# A nanobody against a Nocardia DUF4288 protein

The starting design was a nanobody that laid its CDR3 loop along a strand of the target, a DUF4288 domain-containing protein from Nocardia, and reached across a neighbouring helix. All structures and binding effects described here were computed, not measured in a laboratory.

Target sequence: MAKSPYIAITLFKFTSDAPDHVPLYREDTTLVYAESEEEARELAEVNFRSDEGSYKNEAGDSITVTPTAIIDVTASLTSDLSEGGDLYSRHFRDFEAYSKWETLLDD

Starting nanobody: QVQLVESGGGLVQAGGSLRLSCAASGSISDIRGMGWYRQAPGKQRELVATISNADTTDYADSVKGRFTISRDNAKNTVYLQMNSLKPEDTAVYYCRHFIKDLGVVQAYWGQGTQVTVSS

Predicted starting complex, target first:
């Protein structure tokens, strides 16, 4: 079977042992080549878990990376990526909720 | 290109042990995980065990407590220690590497090694 492009959306939580820390979250969009959606989910799971760990930042704080959720795994909208094209779309209705968290939307 | 070569299969009596190895060669940039799968005659290929580059492991229920997956990053090699083997473990065992190259995640399969467990 030929491999096709899939898009995986994953969420990670970064926590610190520093006093008064506030957790940071990272959402990744990852290109996964697989022969099926089932295989793509397996690949996404392995890649997702590989980011678990801890490190020290420049201030000496211990930072823990916790794989939190796989949000979505789905076929890319465009199968031949050599010339670009649409990759991923998700519909929603609640713009107020979106506006509260999307900092790139505000000036 | 990545090539995967399995070794260590063979014929063993029930209750015995085998250790499978799988080495990867070629242009390898970032191995995210490695795994073992098996396919018995007339059955679908099934997961046996995976290990991530953070050493997170996952095992099929049928092998928990009997099989142990491990890796050697310096050699780009994954191992499967199989203890307390049963006739039901008879299958072709396939190695798999999960690789991230230039931001793209893919998996590669080995050609397989036969494991036969006699009663």
């Amino acid at each position: 079977m030929a491999k096709s492009p899939y898009i995986a959306i994953t969420l990670f939580k970064f926590t610190s042992d520093a006093p008064d820390h506030v957790p940071l979250y990272r959402e990744d969009t990852t290109l996964v080549y697989a022969e099926s959606e089932e295989e793509a989910r397996e690949l996404a799971e392995v890649n997702f878990r590989s980011d678990e760990g801890s490190y020290k930042n420049e201030a000496g704080d211990s930072i823990t990376v916790t794989p939190t959720a796989i949000i979505d795994v789905t076929a890319s909208l465009t199968s031949d990526l050599s010339e670009g094209g649409d990759l991923y779309s998700r519909h929603f209705r609640d713009f107020e909720a979106y506006s509260k968290w999307e900092t790139l939307l505000d000036d | 290109q990545v090539q995967l070569v399995e070794s260590g299969g063979g014929l063993v009596q029930a209750g015995g042990s085998l250790r499978l190895s799988c080495a990867a060669s070629g242009s390898i940039s970032d191995i995210r995980g490695m795994g073992w799968y098996r396919q018995a005659p007339g059955k679908q290929r099934e997961l046996v065990a995976t290990i991530s580059n953070a050493d997170t492991t996952d095992y099929a229920d049928s092998v928990k407590g009997r099989f142990t997956i491990s890796r050697d990053n310096a050699k780009n090699t994954v191992y499967l220690q199989m203890n307390s083997l049963k006739p039901e473990d008879t299958a072709v065992y396939y190695c798999r590497h999960f690789i991230k190259d230039l931001g793209v995640v893919q998996a590669y399969w080995g050609q397989g090694t036969q494991v036969t467990v006699s009663s």

Numbering is sequential along each chain, and residues belong to the binder unless labelled as the target's.

In CDR3, Val105 formed backbone hydrogen bonds with target Leu31 and Tyr33, while Gln106 and Ala107 hydrogen-bonded to target Lys3. Along the helix, Arg96 made salt bridges with target Glu39 and Glu42, Phe98 rested on target Leu43 and Val46, and Arg32 of CDR1 engaged target Asn47, Ser50 and Asp51.

## The helix face

The model suggested that Ala54Thr/Phe98Leu left affinity about where it was. Leucine covered target Leu43 and Val46 as phenylalanine had, so an aromatic ring seemed dispensable, and position 54 remained peripheral. Arg32 gained a hydrogen bond to the backbone of target Asn47, while Arg96 lost its salt bridge to target Glu39. The starting design was kept.

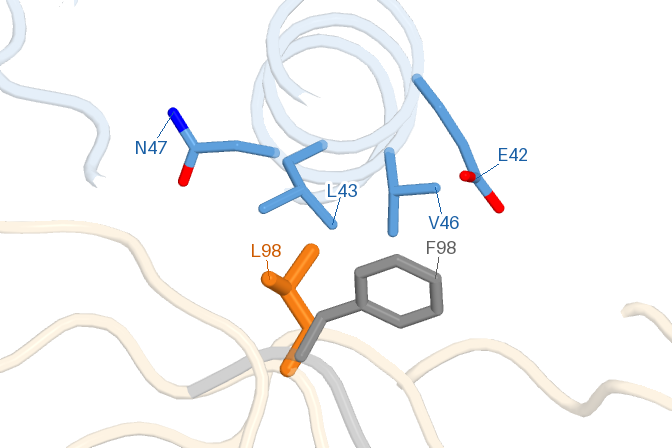
Phe98Leu beside target Leu43 and Val46, with the old side chain gray, the new one orange and target residues blue. Only one of the repeated predictions is pictured each time, with dashes for its possible hydrogen bonds; the text counts only contacts that most of the models share.

Ser52Ile/Tyr108Val was evaluated next and was predicted to bind far more tightly, becoming the running best. Ser52 had only grazed the helix, whereas the larger, nonpolar isoleucine settled against target Val46, Arg49 and Ser50. Valine gave up Tyr108's faint touch on target Lys3, and Asp58 gained a salt bridge with target Arg49. Neither mutation was tested alone.

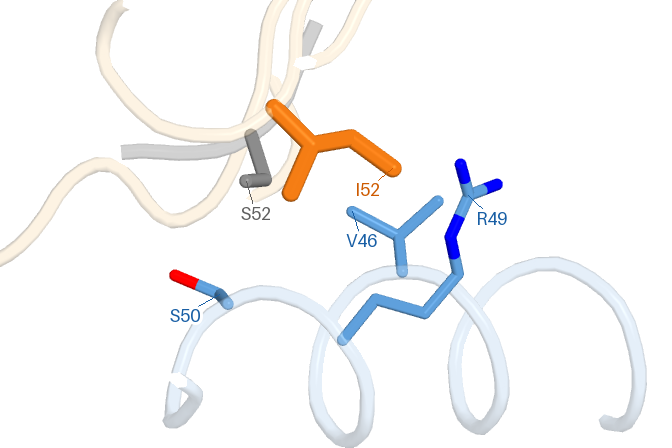
Ser52Ile with target Val46, Arg49 and Ser50.

The Arg32Lys/Gly33Ala/Ala54Lys/Phe98Ile variant showed better predicted binding and was carried forward. Ile98 still covered target Leu43 and Val46, and Lys100 gained a hydrogen bond to target Asn47. However, Lys32 held only target Ser50, Ile52 lost some packing, Ala33 merely brushed the helix and Lys54 found no stable partner. These contacts did not readily explain the gain.

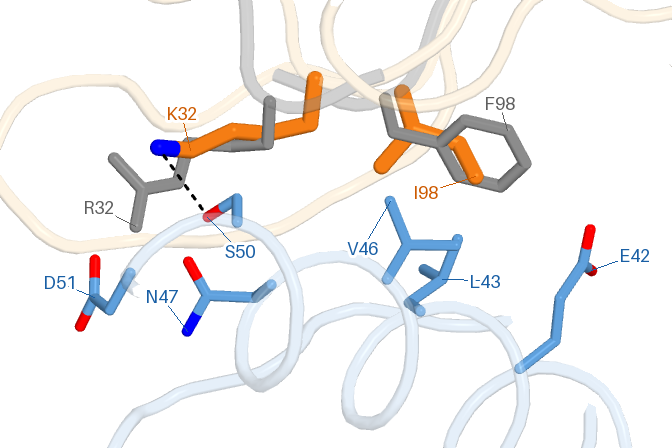
Arg32Lys and Phe98Ile with target Leu43, Val46, Asn47, Ser50 and Asp51.

In simulations of the complex, Arg96Asn/Lys100Leu/Val105Gln bound far less favorably than the running best and was dropped. No reliable pose emerged, so any explanation is inference. Asparagine lacks the charge to pair with target Glu39 and Glu42, leucine's side chain cannot hydrogen-bond to target Asn47, and glutamine put a polar group where valine had met target Leu43.

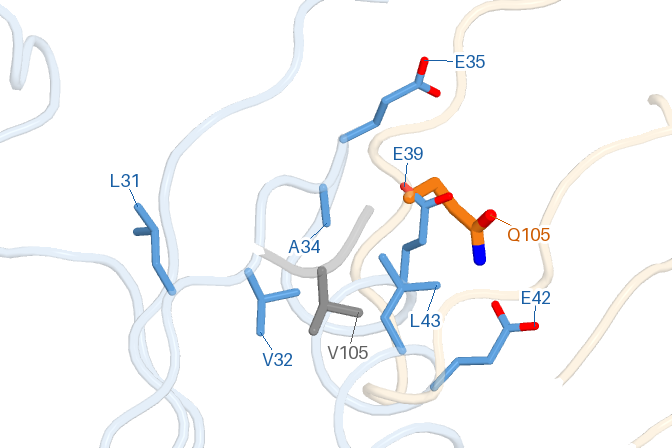
Val105Gln laid onto the earlier design's pose, near target Leu31, Val32 and Leu43.

Lys32Arg/Ile52Ser/Leu102Glu was expected to bind more tightly, and it became the running best. The restored arginine, whose broad charged tip can serve several partners, hydrogen-bonded to target Asn47 and paired with target Asp51. Lys54 now reached the backbone of target Ser50 and Glu52, while position 102 stayed clear of the target. Ser52 gave up contact with target Val46, so isoleucine was evidently not essential there.

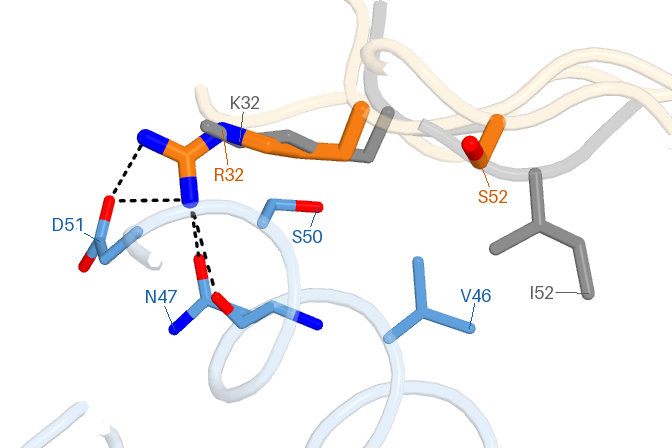
Lys32Arg and Ile52Ser with target Val46, Asn47, Ser50 and Asp51.

## The acidic residues and their surroundings

The model suggested that Ala33Phe/Asn53Thr/Ala107Trp lowered affinity sharply, and it was set aside. Phe33 reached target Val46, and Trp107 spread over target Lys3, Glu35, Glu39 and Leu43. Yet position 53 and Lys54 let go of target Ser50, and Gln106 came off target Tyr33. The bulky rings may have bought their contacts by disturbing others.

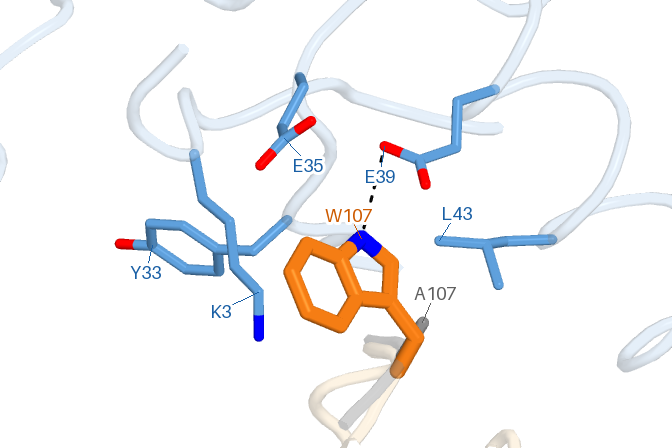
Ala107Trp among target Lys3, Glu35, Glu39 and Leu43.

Arg32Lys/Ile98Val/Lys100Asn/Ala107Asp, evaluated next, came out as a far looser binder in the prediction. Asp107 gained a salt bridge with target Lys3 but sat close to target Glu39, where like charges would repel. Val98 kept the hydrophobic contacts, while Lys32 lost its hydrogen bonds to target Asn47 and Asn100 no longer packed against that residue.

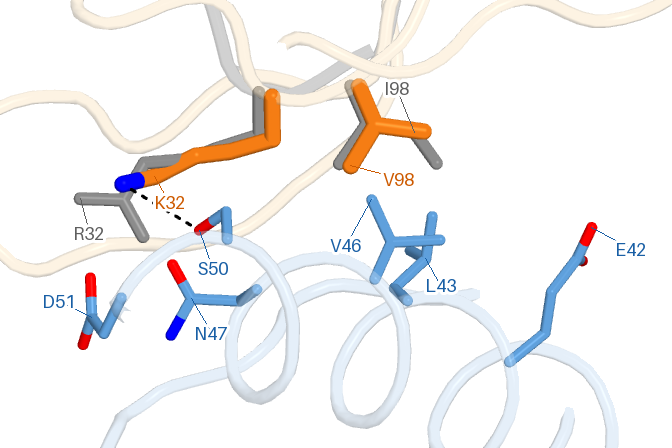
Arg32Lys and Ile98Val with target Leu43, Val46, Asn47, Ser50 and Asp51.

The Lys54Arg/Arg96Tyr/Val104Phe variant showed much poorer computed binding. Neutral Tyr96 made no lasting contact where arginine had bridged target Glu39 and Glu42, a plausible source of the loss. Phe104 lay on target Leu31 and Tyr33 as valine had, Arg54 held only target Glu52, and Lys100 slipped off target Asn47.

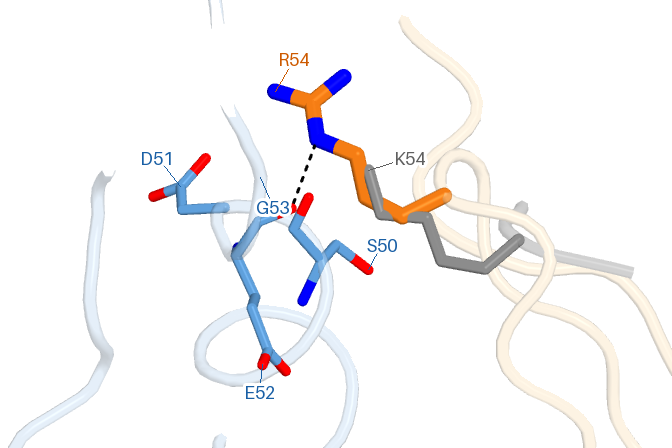
Lys54Arg near target Ser50, Asp51 and Glu52.

In simulations, Arg32Gly/Arg96Asn/Ile98Thr bound far less favorably than the running best, with no dependable pose. It removed the positive charges facing target Glu39, Glu42 and Asp51 and set a hydroxyl against the nonpolar target Leu43 and Val46. Any of these could have contributed.

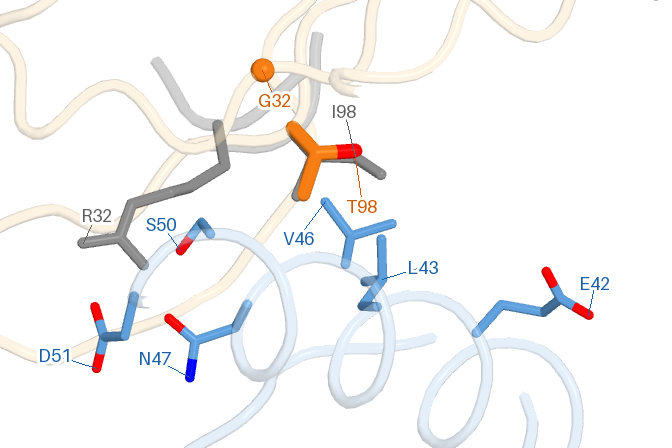
Ile98Thr and Arg32Gly with target Leu43, Val46, Asn47 and Asp51.

Arg32Thr/Val105Tyr/Ala107His was expected to bind much less tightly, and its placement was also uncertain. Threonine is too short and uncharged to copy arginine's hold on target Asn47 and Asp51. Tyrosine may have been too large for the space Val105 filled between target Val32 and Leu43, and histidine added bulk nearby.

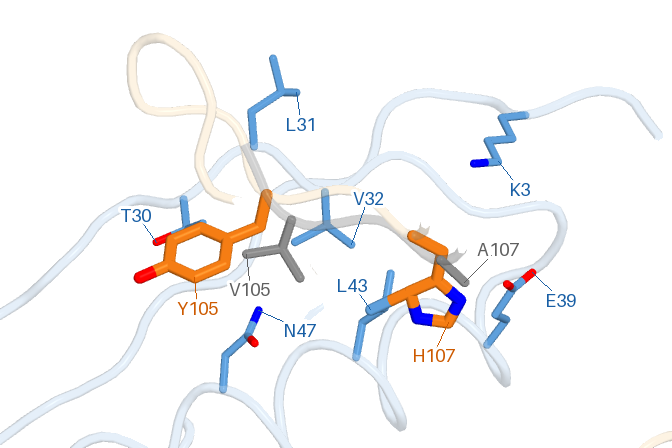
Val105Tyr and Ala107His near target Lys3, Val32, Glu39 and Leu43.

## The strand edge and CDR2

The model suggested that Lys100Asp/Gly103Thr/Val104Met/Gln106Ser left affinity far lower than before. Asp100 and Met104 kept their predecessors' partners, and Thr103 remained marginal. The short Ser106, however, lost glutamine's hydrogen bond to target Lys3 and its packing on target Tyr33. Arg32 and Arg96 also lost interactions, suggesting that the disturbance spread across the interface.

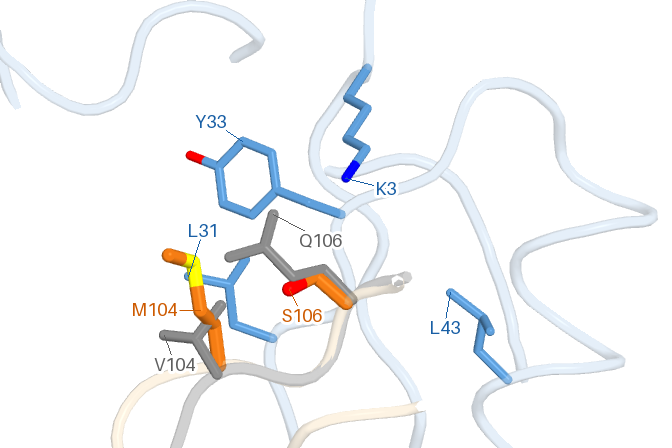
Val104Met and Gln106Ser with target Lys3, Leu31 and Tyr33.

Arg32Ser/Lys100Thr/Gly103Asp/Val104Ile was then evaluated as a far looser predicted binder than the running best. The model could not place it with confidence. Shortening the positively charged side chains around target Asn47 while adding an acid probably suited this acidic target poorly.

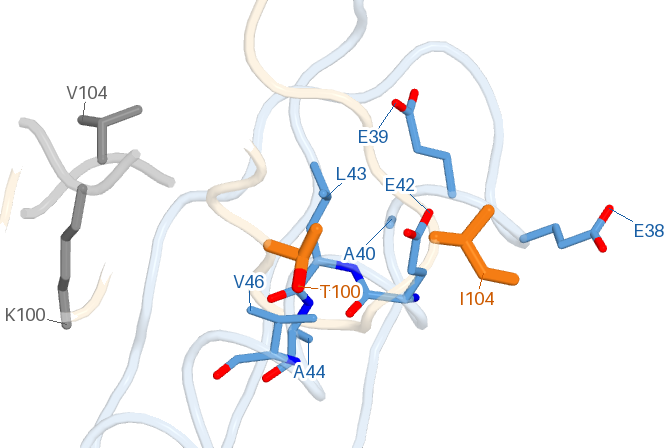
Val104Ile and Lys100Thr laid onto the earlier design's pose, with target Glu39, Glu42, Leu43 and Val46.

The Lys54Leu/Asp55Gly/Asp101Asn variant showed essentially unchanged predicted binding and was not adopted. Leu54 lost lysine's hydrogen bonds to the backbone of target Ser50 and Glu52, but Asn53 formed new ones with target Ser50, perhaps compensating. Positions 55 and 101 had no lasting contact before or after.

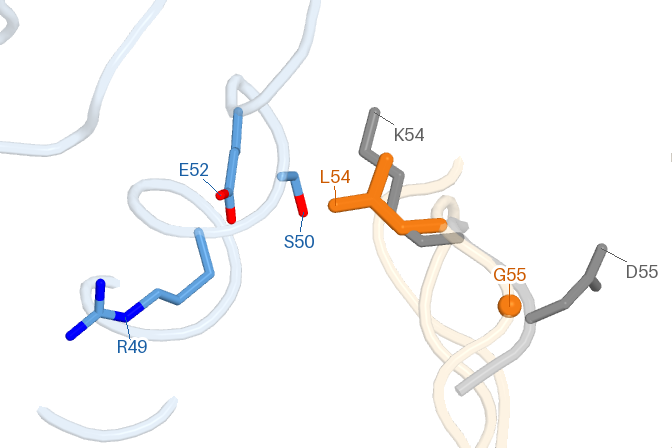
Lys54Leu and Asp55Gly near target Arg49, Ser50 and Glu52.

In simulations, Gly103Tyr/Val105Ala/Ala107Ser bound far less favorably than the running best. Ala105 preserved the backbone pairing but lost valine's packing against target Val32, Leu43 and Asn47, and Lys100 lost its hydrogen bond to target Asn47. New hydrogen bonds, from the Tyr103 backbone to target Leu31 and from Ser107 to target Glu39, apparently could not make up the difference.

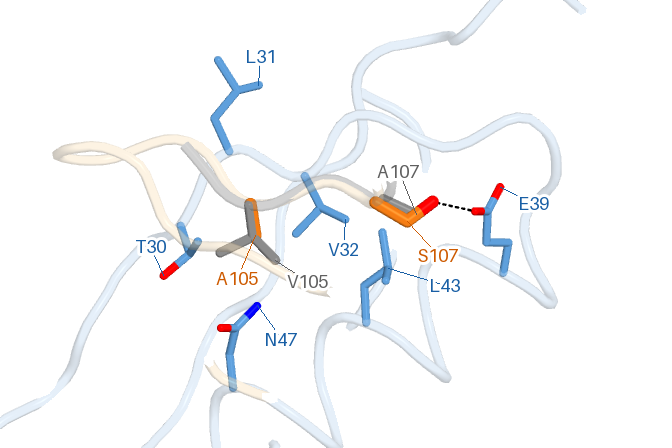
Val105Ala and Ala107Ser with target Leu31, Val32, Glu39, Leu43 and Asn47.

## The rim of the interface

Arg32Pro/Arg96Tyr/Gly103Leu/Ala107Met was expected to bind much less tightly. Pro32 only skimmed target Ser50, and Tyr96 leaned on target Val46 instead of pairing with the glutamates. Met107 reached target Leu43, Leu103 made a backbone hydrogen bond with target Leu31, and Lys100 picked up target Asp51. These gains seemed a poor exchange for the arginines and for Gln106's lost bond to target Lys3.

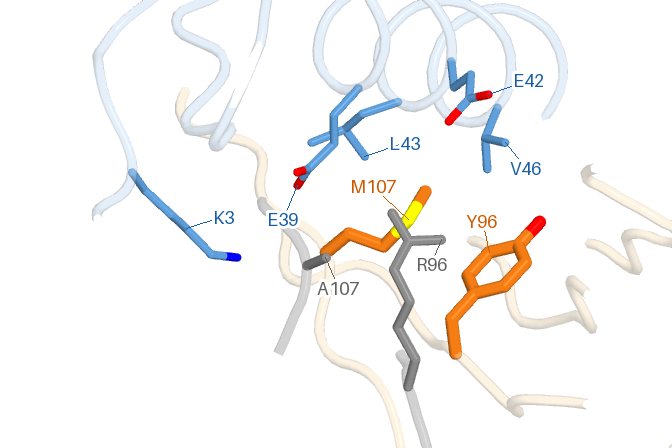
Ala107Met and Arg96Tyr with target Lys3, Glu39, Glu42, Leu43 and Val46.

The model suggested that Arg32Pro/Ala107Pro reduced affinity greatly, and it offered no trustworthy pose. Besides removing arginine's polar contacts, the mutations introduced rigid rings that restrict the backbone. Pro107 may have distorted the stretch that had hydrogen-bonded to target Lys3.

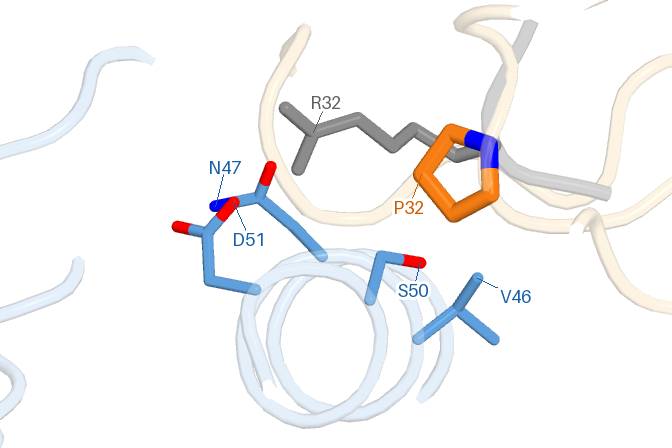
Arg32Pro laid onto the earlier design's pose, near target Asn47, Ser50 and Asp51.

Lys54Glu/Arg96Gln, when evaluated, was a far looser binder in the model. Neither new side chain held the target, and Lys100 lost its hydrogen bond to target Asn47. Since Lys54 had been replaceable in an earlier candidate, the missing Arg96 salt bridges were the likelier cause, though Glu54 may also have been repelled by target Glu52.

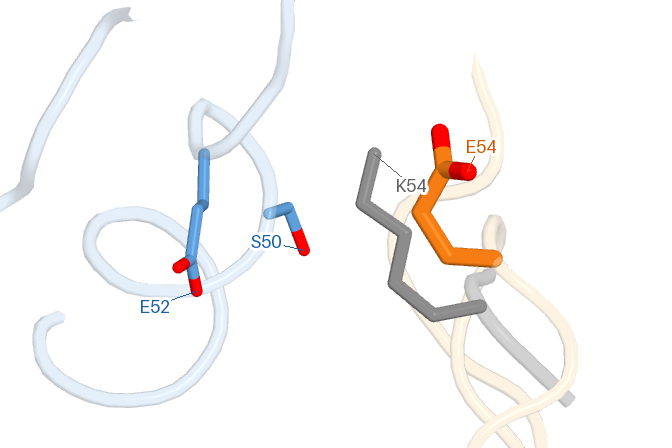
Lys54Glu near target Ser50 and Glu52.

The Gly103Ser/Val104Ile variant showed poorer predicted binding, by a plain but not large margin. Ile104 kept valine's packing on target Leu31 and Tyr33, and Ser103 added a backbone hydrogen bond to target Leu31. Lys100, however, left target Asn47, perhaps because the loop shifted without its flexible glycine.

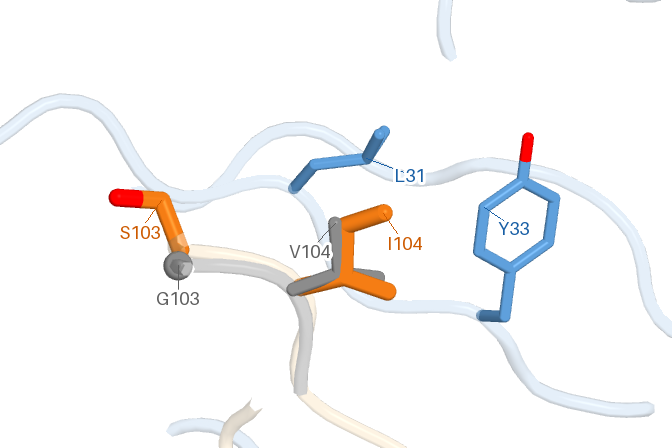
Val104Ile and Gly103Ser with target Leu31 and Tyr33.

## The whole interface

The best design overall was the Lys32Arg/Ile52Ser/Leu102Glu candidate, which had a confidently modelled interface and was predicted to bind far better than the start. Because positions 32 and 52 had reverted, its net changes were Gly33Ala/Ala54Lys/Phe98Ile/Leu102Glu/Tyr108Val.

Final nanobody: QVQLVESGGGLVQAGGSLRLSCAASGSISDIRAMGWYRQAPGKQRELVATISNKDTTDYADSVKGRFTISRDNAKNTVYLQMNSLKPEDTAVYYCRHIIKDEGVVQAVWGQGTQVTVSS

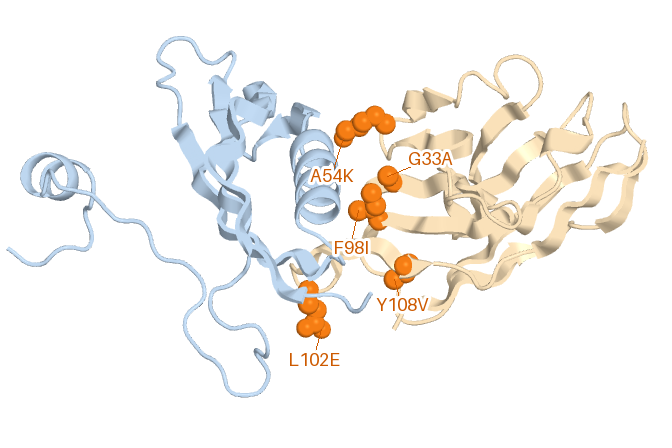
The whole final complex, with the target pale blue, the binder pale orange and side chains that differ from the start as orange spheres.

Mutations always came in groups, so preferences at single positions are inferences. On the helix, the predictions favored positive charge facing the target's acids. Every candidate lacking Arg96, the partner of target Glu39 and Glu42, fared far worse. Arginine also suited position 32, opposite target Asn47 and Asp51, although lysine appeared there in one improved candidate. Between them, position 98 suited a hydrophobic side chain such as isoleucine over target Leu43 and Val46. Lys100 supported target Asn47, while Lys54 made useful-looking but replaceable contacts.

Along the strand, the predictions favored a flexible Gly103, a compact Val104 on target Leu31 and Tyr33, and Val105 for both backbone pairing and snug packing. They also favored Gln106, long enough to reach target Lys3, and a small Ala107. They argued against stripping out the arginines, resizing position 105, or placing bulk, proline or an acid at 107, even where the change offered new contacts.